Mutations in a minibinder designed against a DUF1508 protein

The target is a DUF1508 domain-containing protein from Eubacterium. The site in question is a stretch of helical surface and its neighbouring loops, where tyrosines lie among mostly acidic and polar side chains. All structures and outcomes described here come from a structure prediction model, not from measurement, and real binding may differ.

The target sequence, which may be one domain of the protein, is: MGYYFVIQKENRKFFFKLIPGNNGSQEIGASIGYDNYCDCKKALEYFKEYVASRKINQNNLCNTKIENIDGKYIFKYFDQEENLLFQRRKLYGKKIYCKDAIDRIYENINAEIRT

The starting design is a helical minibinder of 78 residues: HMSPLLQIMLAAWRKEKKPYEGKPSSPRVFAMPFNFRLRKAADAMRANGLISDEEYKEIRADIKALGKIIKAEIKAAQ

Here is the predicted structure of the unmutated complex.
Amino acid sequence: MGYYFVIQKENRKFFFKLIPGNNGSQEIGASIGYDNYCDCKKALEYFKEYVASRKINQNNLCNTKIENIDGKYIFKYFDQEENLLFQRRKLYGKKIYCKDAIDRIYENINAEIRT
Amino acid sequence: HMSPLLQIMLAAWRKEKKPYEGKPSSPRVFAMPFNFRLRKAADAMRANGLISDEEYKEIRADIKALGKIIKAEIKAAQ
């Protein structure tokens, strides 16, 4: 089934998210919060372009940091200017789940943006 | 002392951002794709044999310097 991107408002900020097609309740990750929809949309378009450009290098982990927080894990995805573009917000129990999630980002970067 | 390329890129940035000053769009969000597109152009020039590895390194250093100038301008405007 199809993954999709969506922009959602949370606490007066806008976030873009990557969502698995089933249920739609589980995000793979989310952006930082942007002040308005237009900024969030521009950031999403940039994220898609940037990640697609890195896919050619076949090193999915090179722009990520996987952080250990008391034995659980999240990832953060940066561009070459160290801007935080995308991150896992819920802790994973194992580091491999972060690596798998990063792979899913690359595999699904061309997913449609659902309004 | 800025290289001629850096001067051209900085002038282009200032021209491109001008319509967005005082608008809802954040200069930071506009700046991210601007630098990225310059890097993509440099990568394409090297991949197509239009510049040497040394020229590529110099161009990428100028793009990095531009990014620092842009970040400083955005911070000063806060």

The binder meets the target mainly through its second helix. At one end, the backbones of Pro24 and Ser26 hydrogen-bond to target Asn36 and Asp39, respectively. Further along, Val29 rests against target Tyr34, Asp39 and Lys42, Met32 against target Tyr46 and Asn83, and Phe36 against target Tyr46, Glu49, Tyr50 and Ser53. Binder Arg39 reaches a target loop, hydrogen-bonding to Gln80 and forming a salt bridge with Glu81, whose backbone accepts a hydrogen bond from Lys71 in the binder's third helix. Every mutation is in the binder, and each mutant is made from the running best and compared with it.

The first mutant combines M32F and R37E, and its predicted binding is weaker. Binder Met32 lies against target Tyr46 and Asn83, while Arg37 has no stable partner; with both replaced, the model cannot place the binder reliably. A rigid ring may fit less well than flexible methionine, and glutamate may be repelled by the acidic site. The starting design remains the running best.

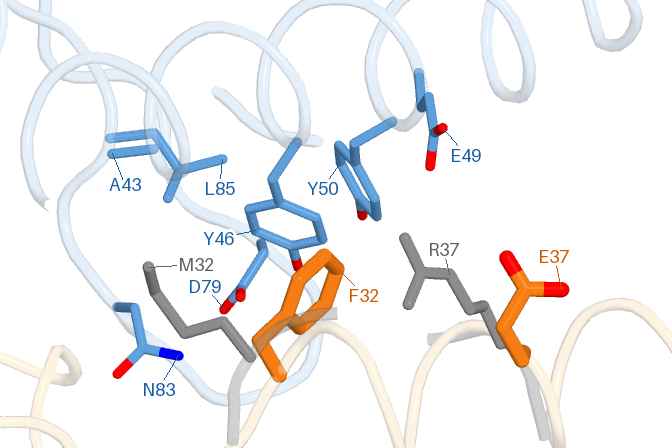
M32F and R37E are laid onto the earlier pose near target Tyr46, Glu49 and Asn83, with old side chains in gray, new ones in orange and target residues in blue. Here and below, any dashes link polar atoms that lie close in one sampled model; the text goes by what most predictions agree on, which may be fewer bonds.

With V29F and F36H, predicted affinity falls. The original side chains cover the target patches around Tyr34 and Tyr46, and the mutant has no dependable docking position. Phenylalanine may crowd the first patch, while the smaller, more polar histidine may cover the second poorly. Neither is kept.

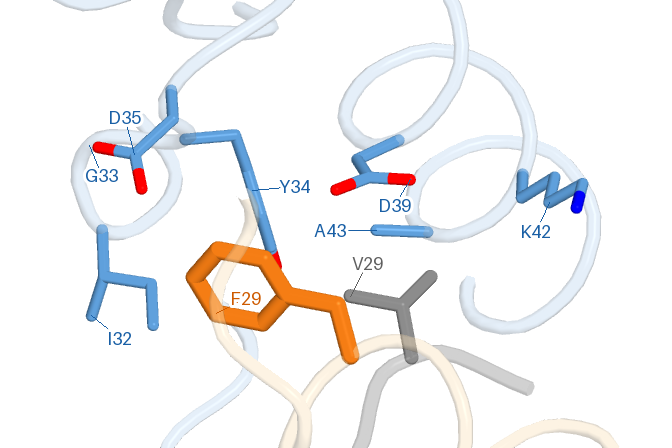
V29F is shown beside target Tyr34, Asp39, Lys42 and Ala43.

Pairing S25R with M32F is predicted to weaken binding. Binder Ser25 only grazes target Asp39 beforehand, and the placement of the mutant is uncertain, so it is set aside. The recurrence of M32F suggests that a ring is unwelcome beside target Tyr46 and Asn83, although this mutation is never tested alone.

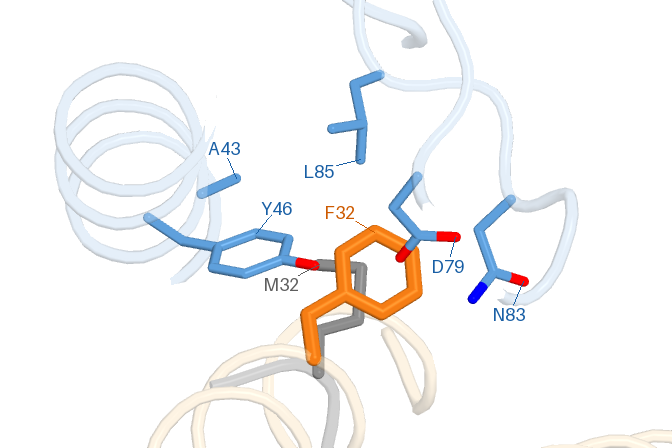
M32F is shown among target Ala43, Tyr46, Asn83 and Leu85.

S26A and R39Y together leave predicted affinity about the same. They alter the binder residue whose backbone bonds to target Asp39 and the arginine that engages target Gln80 and Glu81. The model settles on no clear arrangement, so the contacts cannot show whether the mutations are neutral or offset each other. The running best is unchanged.

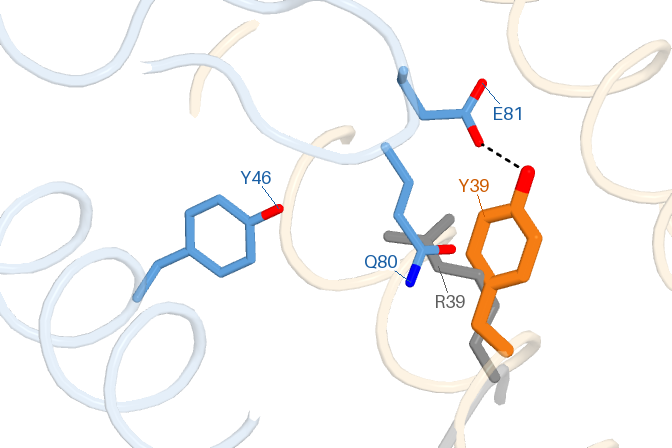
R39Y is shown with target Tyr46, Gln80 and Glu81.

A mutant carrying M32V and F36S is less likely to bind, by the model. Both original side chains lean on target Tyr46, and both replacements are shorter, with serine also polar. Lost nonpolar surface plausibly explains why the binder no longer docks convincingly, and the pair is dropped.

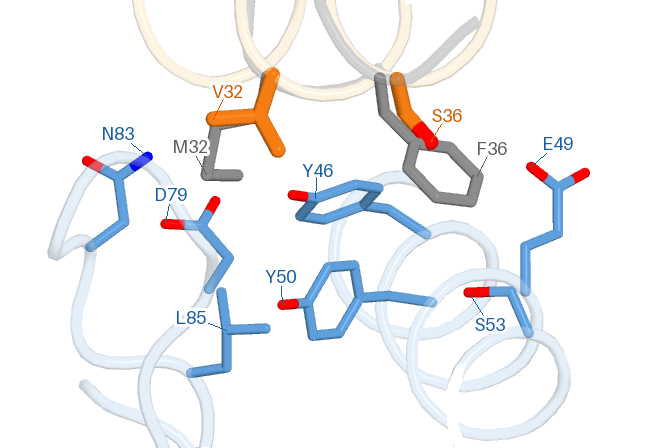
M32V and F36S are laid onto the earlier pose near target Tyr46, Tyr50 and Asn83.

The combination of Q7R and R39Y is expected to enhance affinity. Binder Tyr39 gives up the arginine's salt bridge but lies against target Gln80 and Glu81 and hydrogen-bonds to the latter. A broad ring tipped with a hydroxyl may suit this loop by offering both packing and a polar partner. Position 7, in the binder's first helix, has no persistent contact before or after. Since R39Y brings no predicted gain alongside S26A, the accompanying mutation seems to matter. This mutant becomes the running best.

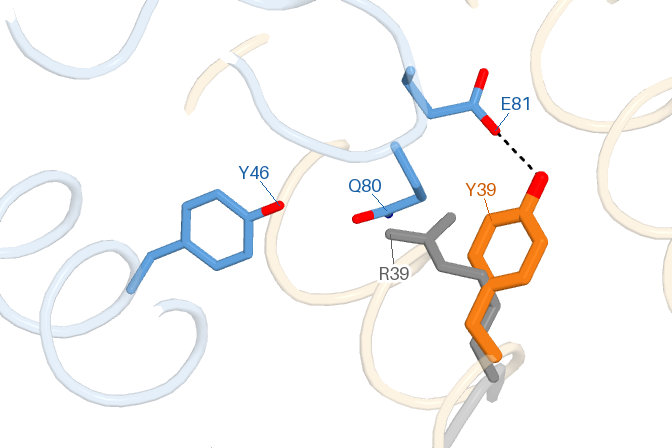
R39Y is shown near target Gln80, Glu81 and Tyr46.

Predicted binding is weaker when M2L and N35G are added. Binder position 2 stays out of the interface, whereas glycine removes the contact of Asn35 with target Glu81. Binder Phe30 also leaves target Lys42, although binder Arg60 gains a hydrogen bond to target Gln80. Glycine may cost both packing and helix stability. The mutations are not retained.

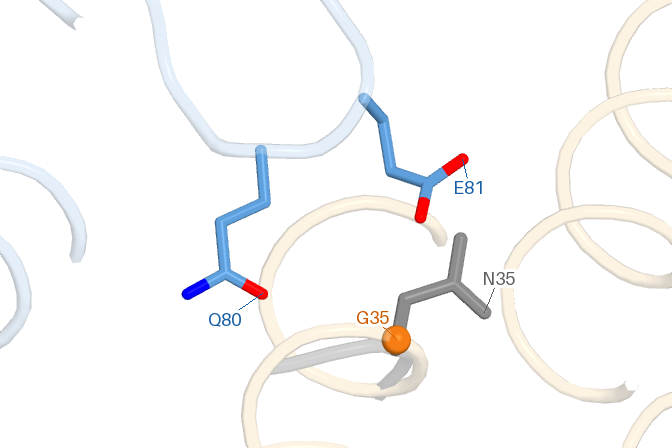
N35G is shown beside target Gln80 and Glu81.

With P27L and A47E, predicted affinity rises sharply. Both lie in the binder's second helix, but neither touches the target steadily before or after, so direct contacts do not explain the gain. Elsewhere, binder Tyr20 and Ser25 gain hydrogen bonds to target Lys42 and Asp35, respectively, and binder Met32 reaches target Ala43. The backbone bond from binder Ser26 to target Asp39 disappears, as does the packing of binder Val29 and Phe30 against target Lys42. Replacing proline may let the start of the helix settle differently, though A47E could also contribute. Both are carried forward.

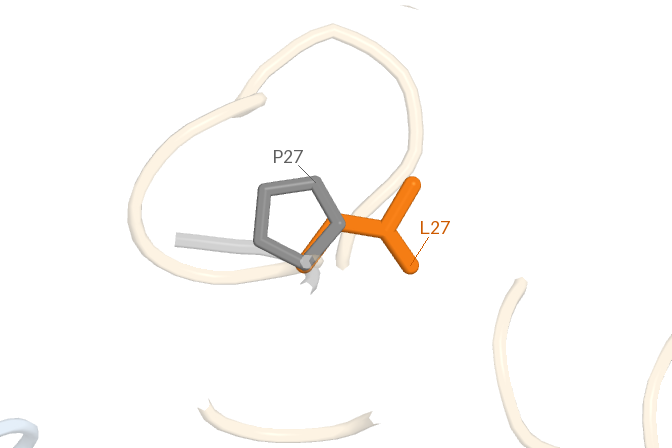
P27L is shown with no target residue close enough to be drawn.

Introducing I8R and N35L is predicted to strengthen binding. In the running best, Asn35 only brushes target Glu81, whereas leucine packs against it, probably using the glutamate's methylene groups as a nonpolar surface. The packing of binder Tyr39 on target Gln80 and its hydrogen bond to Glu81, which have lapsed in the running best, return, while a salt bridge from binder Arg37 to target Glu49 is lost. Binder position 8 makes no lasting contact, but an indirect contribution cannot be excluded. This mutant is the new running best.

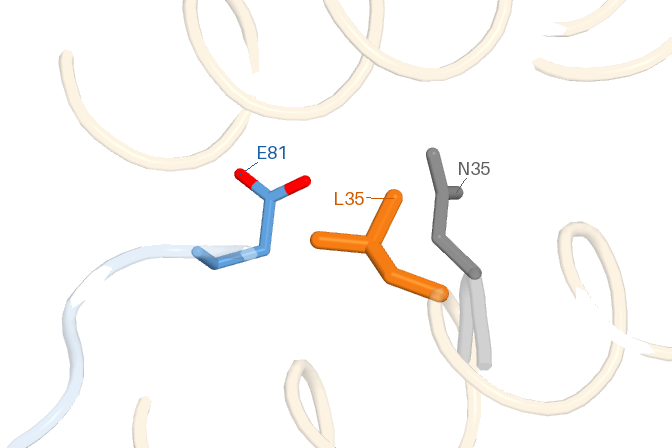
N35L is shown next to target Glu81.

F36M with Y39A makes the design far less likely to bind, by the model. The mutations remove the ring that covers target Tyr46 and Tyr50 and the ring that meets target Gln80 and Glu81, and no reliable complex emerges. Methionine and alanine probably cannot replace these broad surfaces, and the mutant is discarded.

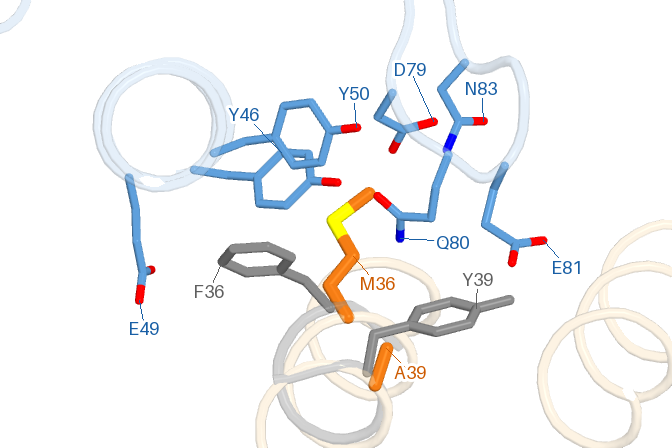
F36M and Y39A are laid onto the earlier pose near target Tyr46, Tyr50, Gln80 and Glu81.

For V29I and K64R, predicted binding is much weaker. Isoleucine keeps the valine's contacts with target Tyr34, Asp39 and Ala43 and adds Lys42. In the binder's third helix, Arg64 turns a glancing contact into a hydrogen bond to the backbone of target Gln80 and a salt bridge with Glu81. These additions do not account for the result. One possible cost is the loss of the hydrogen bond from binder Tyr20 to target Lys42, which the larger isoleucine may disturb. The running best stands.

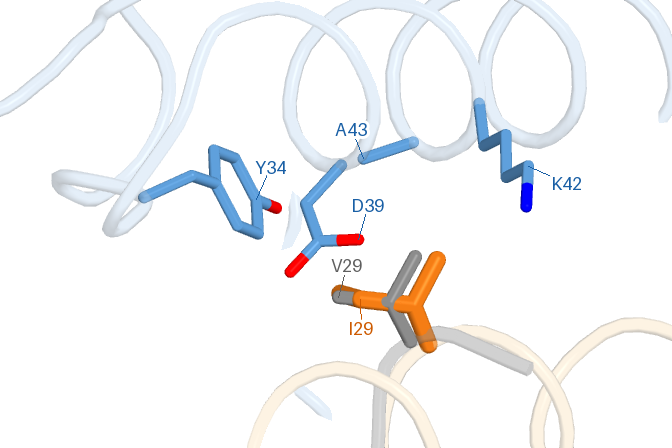
V29I is shown among target Tyr34, Asp39, Lys42 and Ala43.

The pair L35R and R37Q is expected to reduce affinity. Binder Arg35 keeps the packing against target Glu81 and adds a salt bridge, and Gln37 hydrogen-bonds to target Glu49 where the arginine has no steady partner. However, binder Tyr39 leaves target Gln80, and binder Lys71 loses its bond to the backbone of target Glu81. The new arginine may compete with residues already holding this loop. Neither mutation is kept.

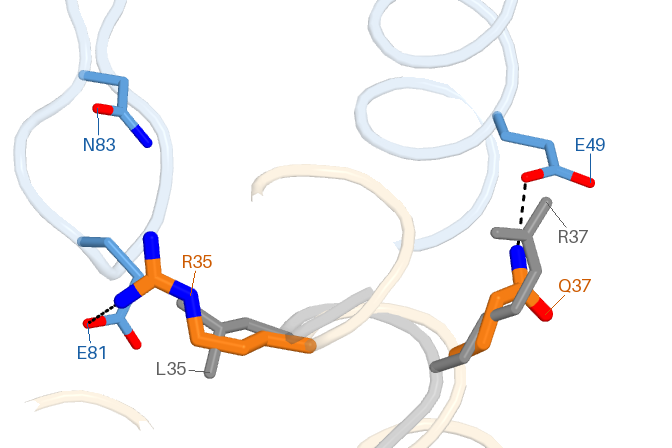
L35R and R37Q are shown with target Glu49, Glu81 and Asn83.

When V29Y and F36V are made together, predicted affinity falls steeply. A large ring replaces the valine beside target Tyr34 and Ala43, and a small side chain replaces the ring over target Tyr46 and Tyr50. The binder's position becomes uncertain, perhaps through crowding at one patch and underfilling at the other, and the mutant is dropped.

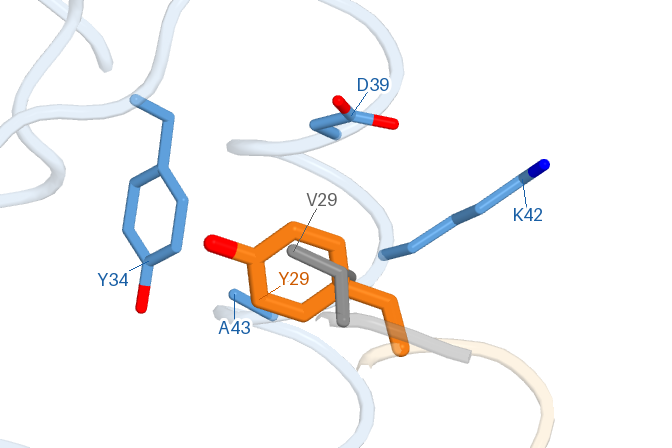
V29Y is shown near target Tyr34, Asp39, Lys42 and Ala43.

Y39K and K71N are predicted to weaken binding greatly. In the running best, Tyr39 and Lys71 converge on target Glu81, the lysine through both a backbone hydrogen bond and a salt bridge. The mutant cannot be docked with confidence and is not retained. Asparagine is shorter and uncharged, and a new lysine at binder position 39 apparently does not compensate.

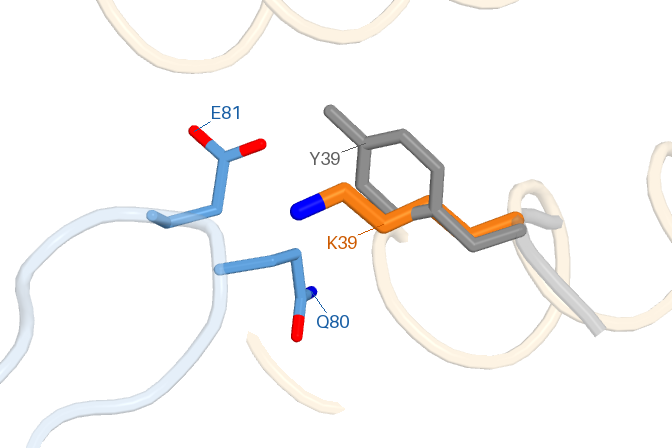
Y39K is laid onto the earlier pose beside target Gln80 and Glu81.

The mutant bearing S25F and S26Y is much less likely to bind, according to the model. In the running best, Ser25 hydrogen-bonds to target Asp35 and Ser26 to target Asp39. Small hydroxyl side chains suit a close approach to carboxylates, and bulky rings may prevent it, which would explain the lack of a well-defined complex. Both serines stay.

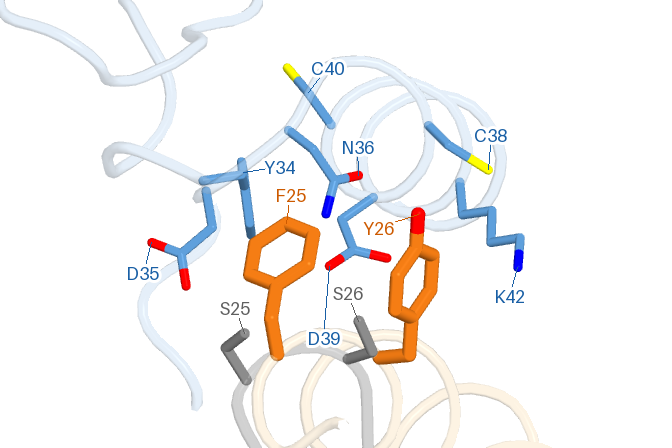
S25F and S26Y are laid onto the earlier pose near target Asp35, Asn36 and Asp39.

With Y20E and Y39Q, predicted binding is weaker. Tyr20, in a binder loop, hydrogen-bonds to target Lys42, but glutamate makes no stable contact despite its complementary charge. Glutamine likewise fails to hold target Gln80 and Glu81. Binder Phe36 also loses target Ser53, and binder Lys71 its salt bridge. The replacements may lack the reach and surface of tyrosine, and neither is adopted.

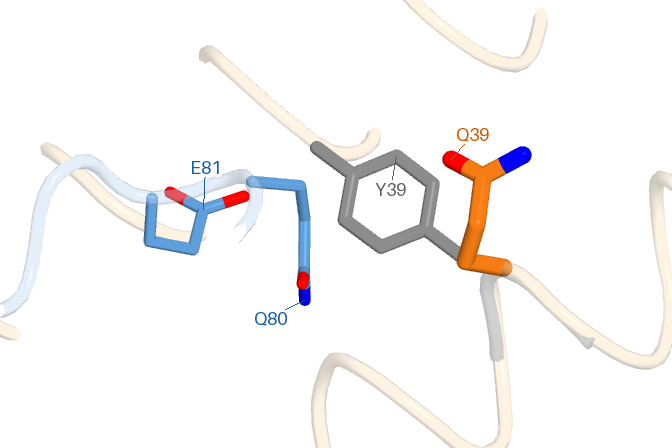
Y39Q is shown beside target Gln80 and Glu81.

Combining S26A with Y39R is expected to reduce affinity markedly. Alanine cannot supply the serine's hydroxyl and only skims target Asp39, while the restored arginine touches target Gln80 without engaging Glu81. Binder Ser25 now rests against target Asp35 without a hydrogen bond, and target Lys42 meets binder Val29 but loses its bond to Tyr20. The salt bridge of binder Lys71 also goes. Polar contacts thus seem to loosen at both ends of the interface, and the running best is kept.

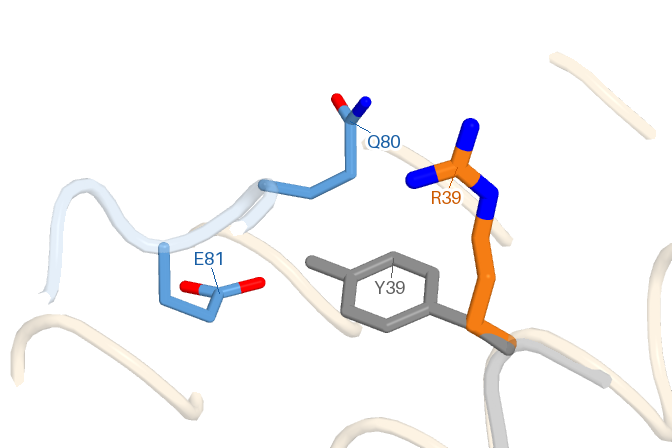
Y39R is shown with target Gln80 and Glu81.

The best design overall carries Q7R, I8R, P27L, N35L, R39Y and A47E. Its predicted binding is far stronger than that of the starting design, and its interface is modelled with confidence.

Its sequence is: HMSPLLRRMLAAWRKEKKPYEGKPSSLRVFAMPFLFRLYKAADAMRENGLISDEEYKEIRADIKALGKIIKAEIKAAQ

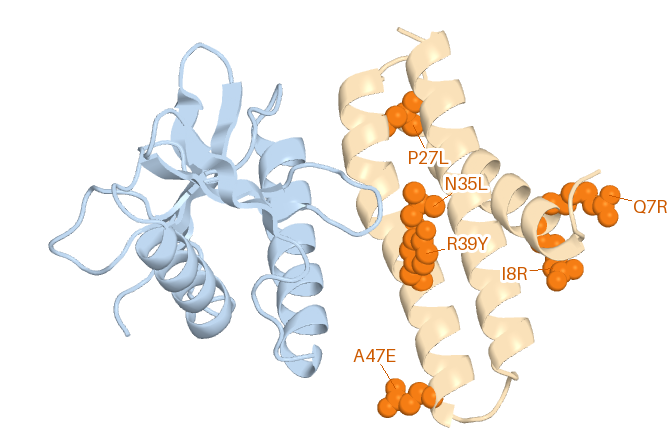
The whole final complex is shown with the target in pale blue, the binder in pale orange and the side chains that differ from the start as orange spheres.

Because the mutations come in pairs, the preferences of single positions remain inferences. The predictions favor a binder helix with a nonpolar face: a compact Val29 against target Tyr34, Asp39 and Ala43, a flexible Met32 among target Ala43, Tyr46, Asn83 and Leu85, Pro33 against target Tyr46, and an aromatic Phe36 over target Tyr46 and Tyr50. At one end, they favor small hydrogen-bonding side chains, Ser25 and Ser26, facing target Asp35 and Asp39, with binder Tyr20 reaching target Lys42. At the other, they favor Leu35 and Tyr39 packed against the target loop around Glu81, with binder Lys71 and Lys40 pairing with target Glu81 and Glu49. Binder Leu27 and Glu47 are favored as a pair despite making no steady contact.

The predictions argue against bulky side chains at binder positions 25, 26 and 29, a ring or a short branch at 32, glycine or arginine at 35, and the loss of Tyr20, Phe36, Tyr39 or Lys71. Although the site is acidic, the mutants that add salt bridges to target Glu81 have lower predicted affinity, so the model appears to favor preserving the existing packing and hydrogen bonds over adding positive charge at the interface.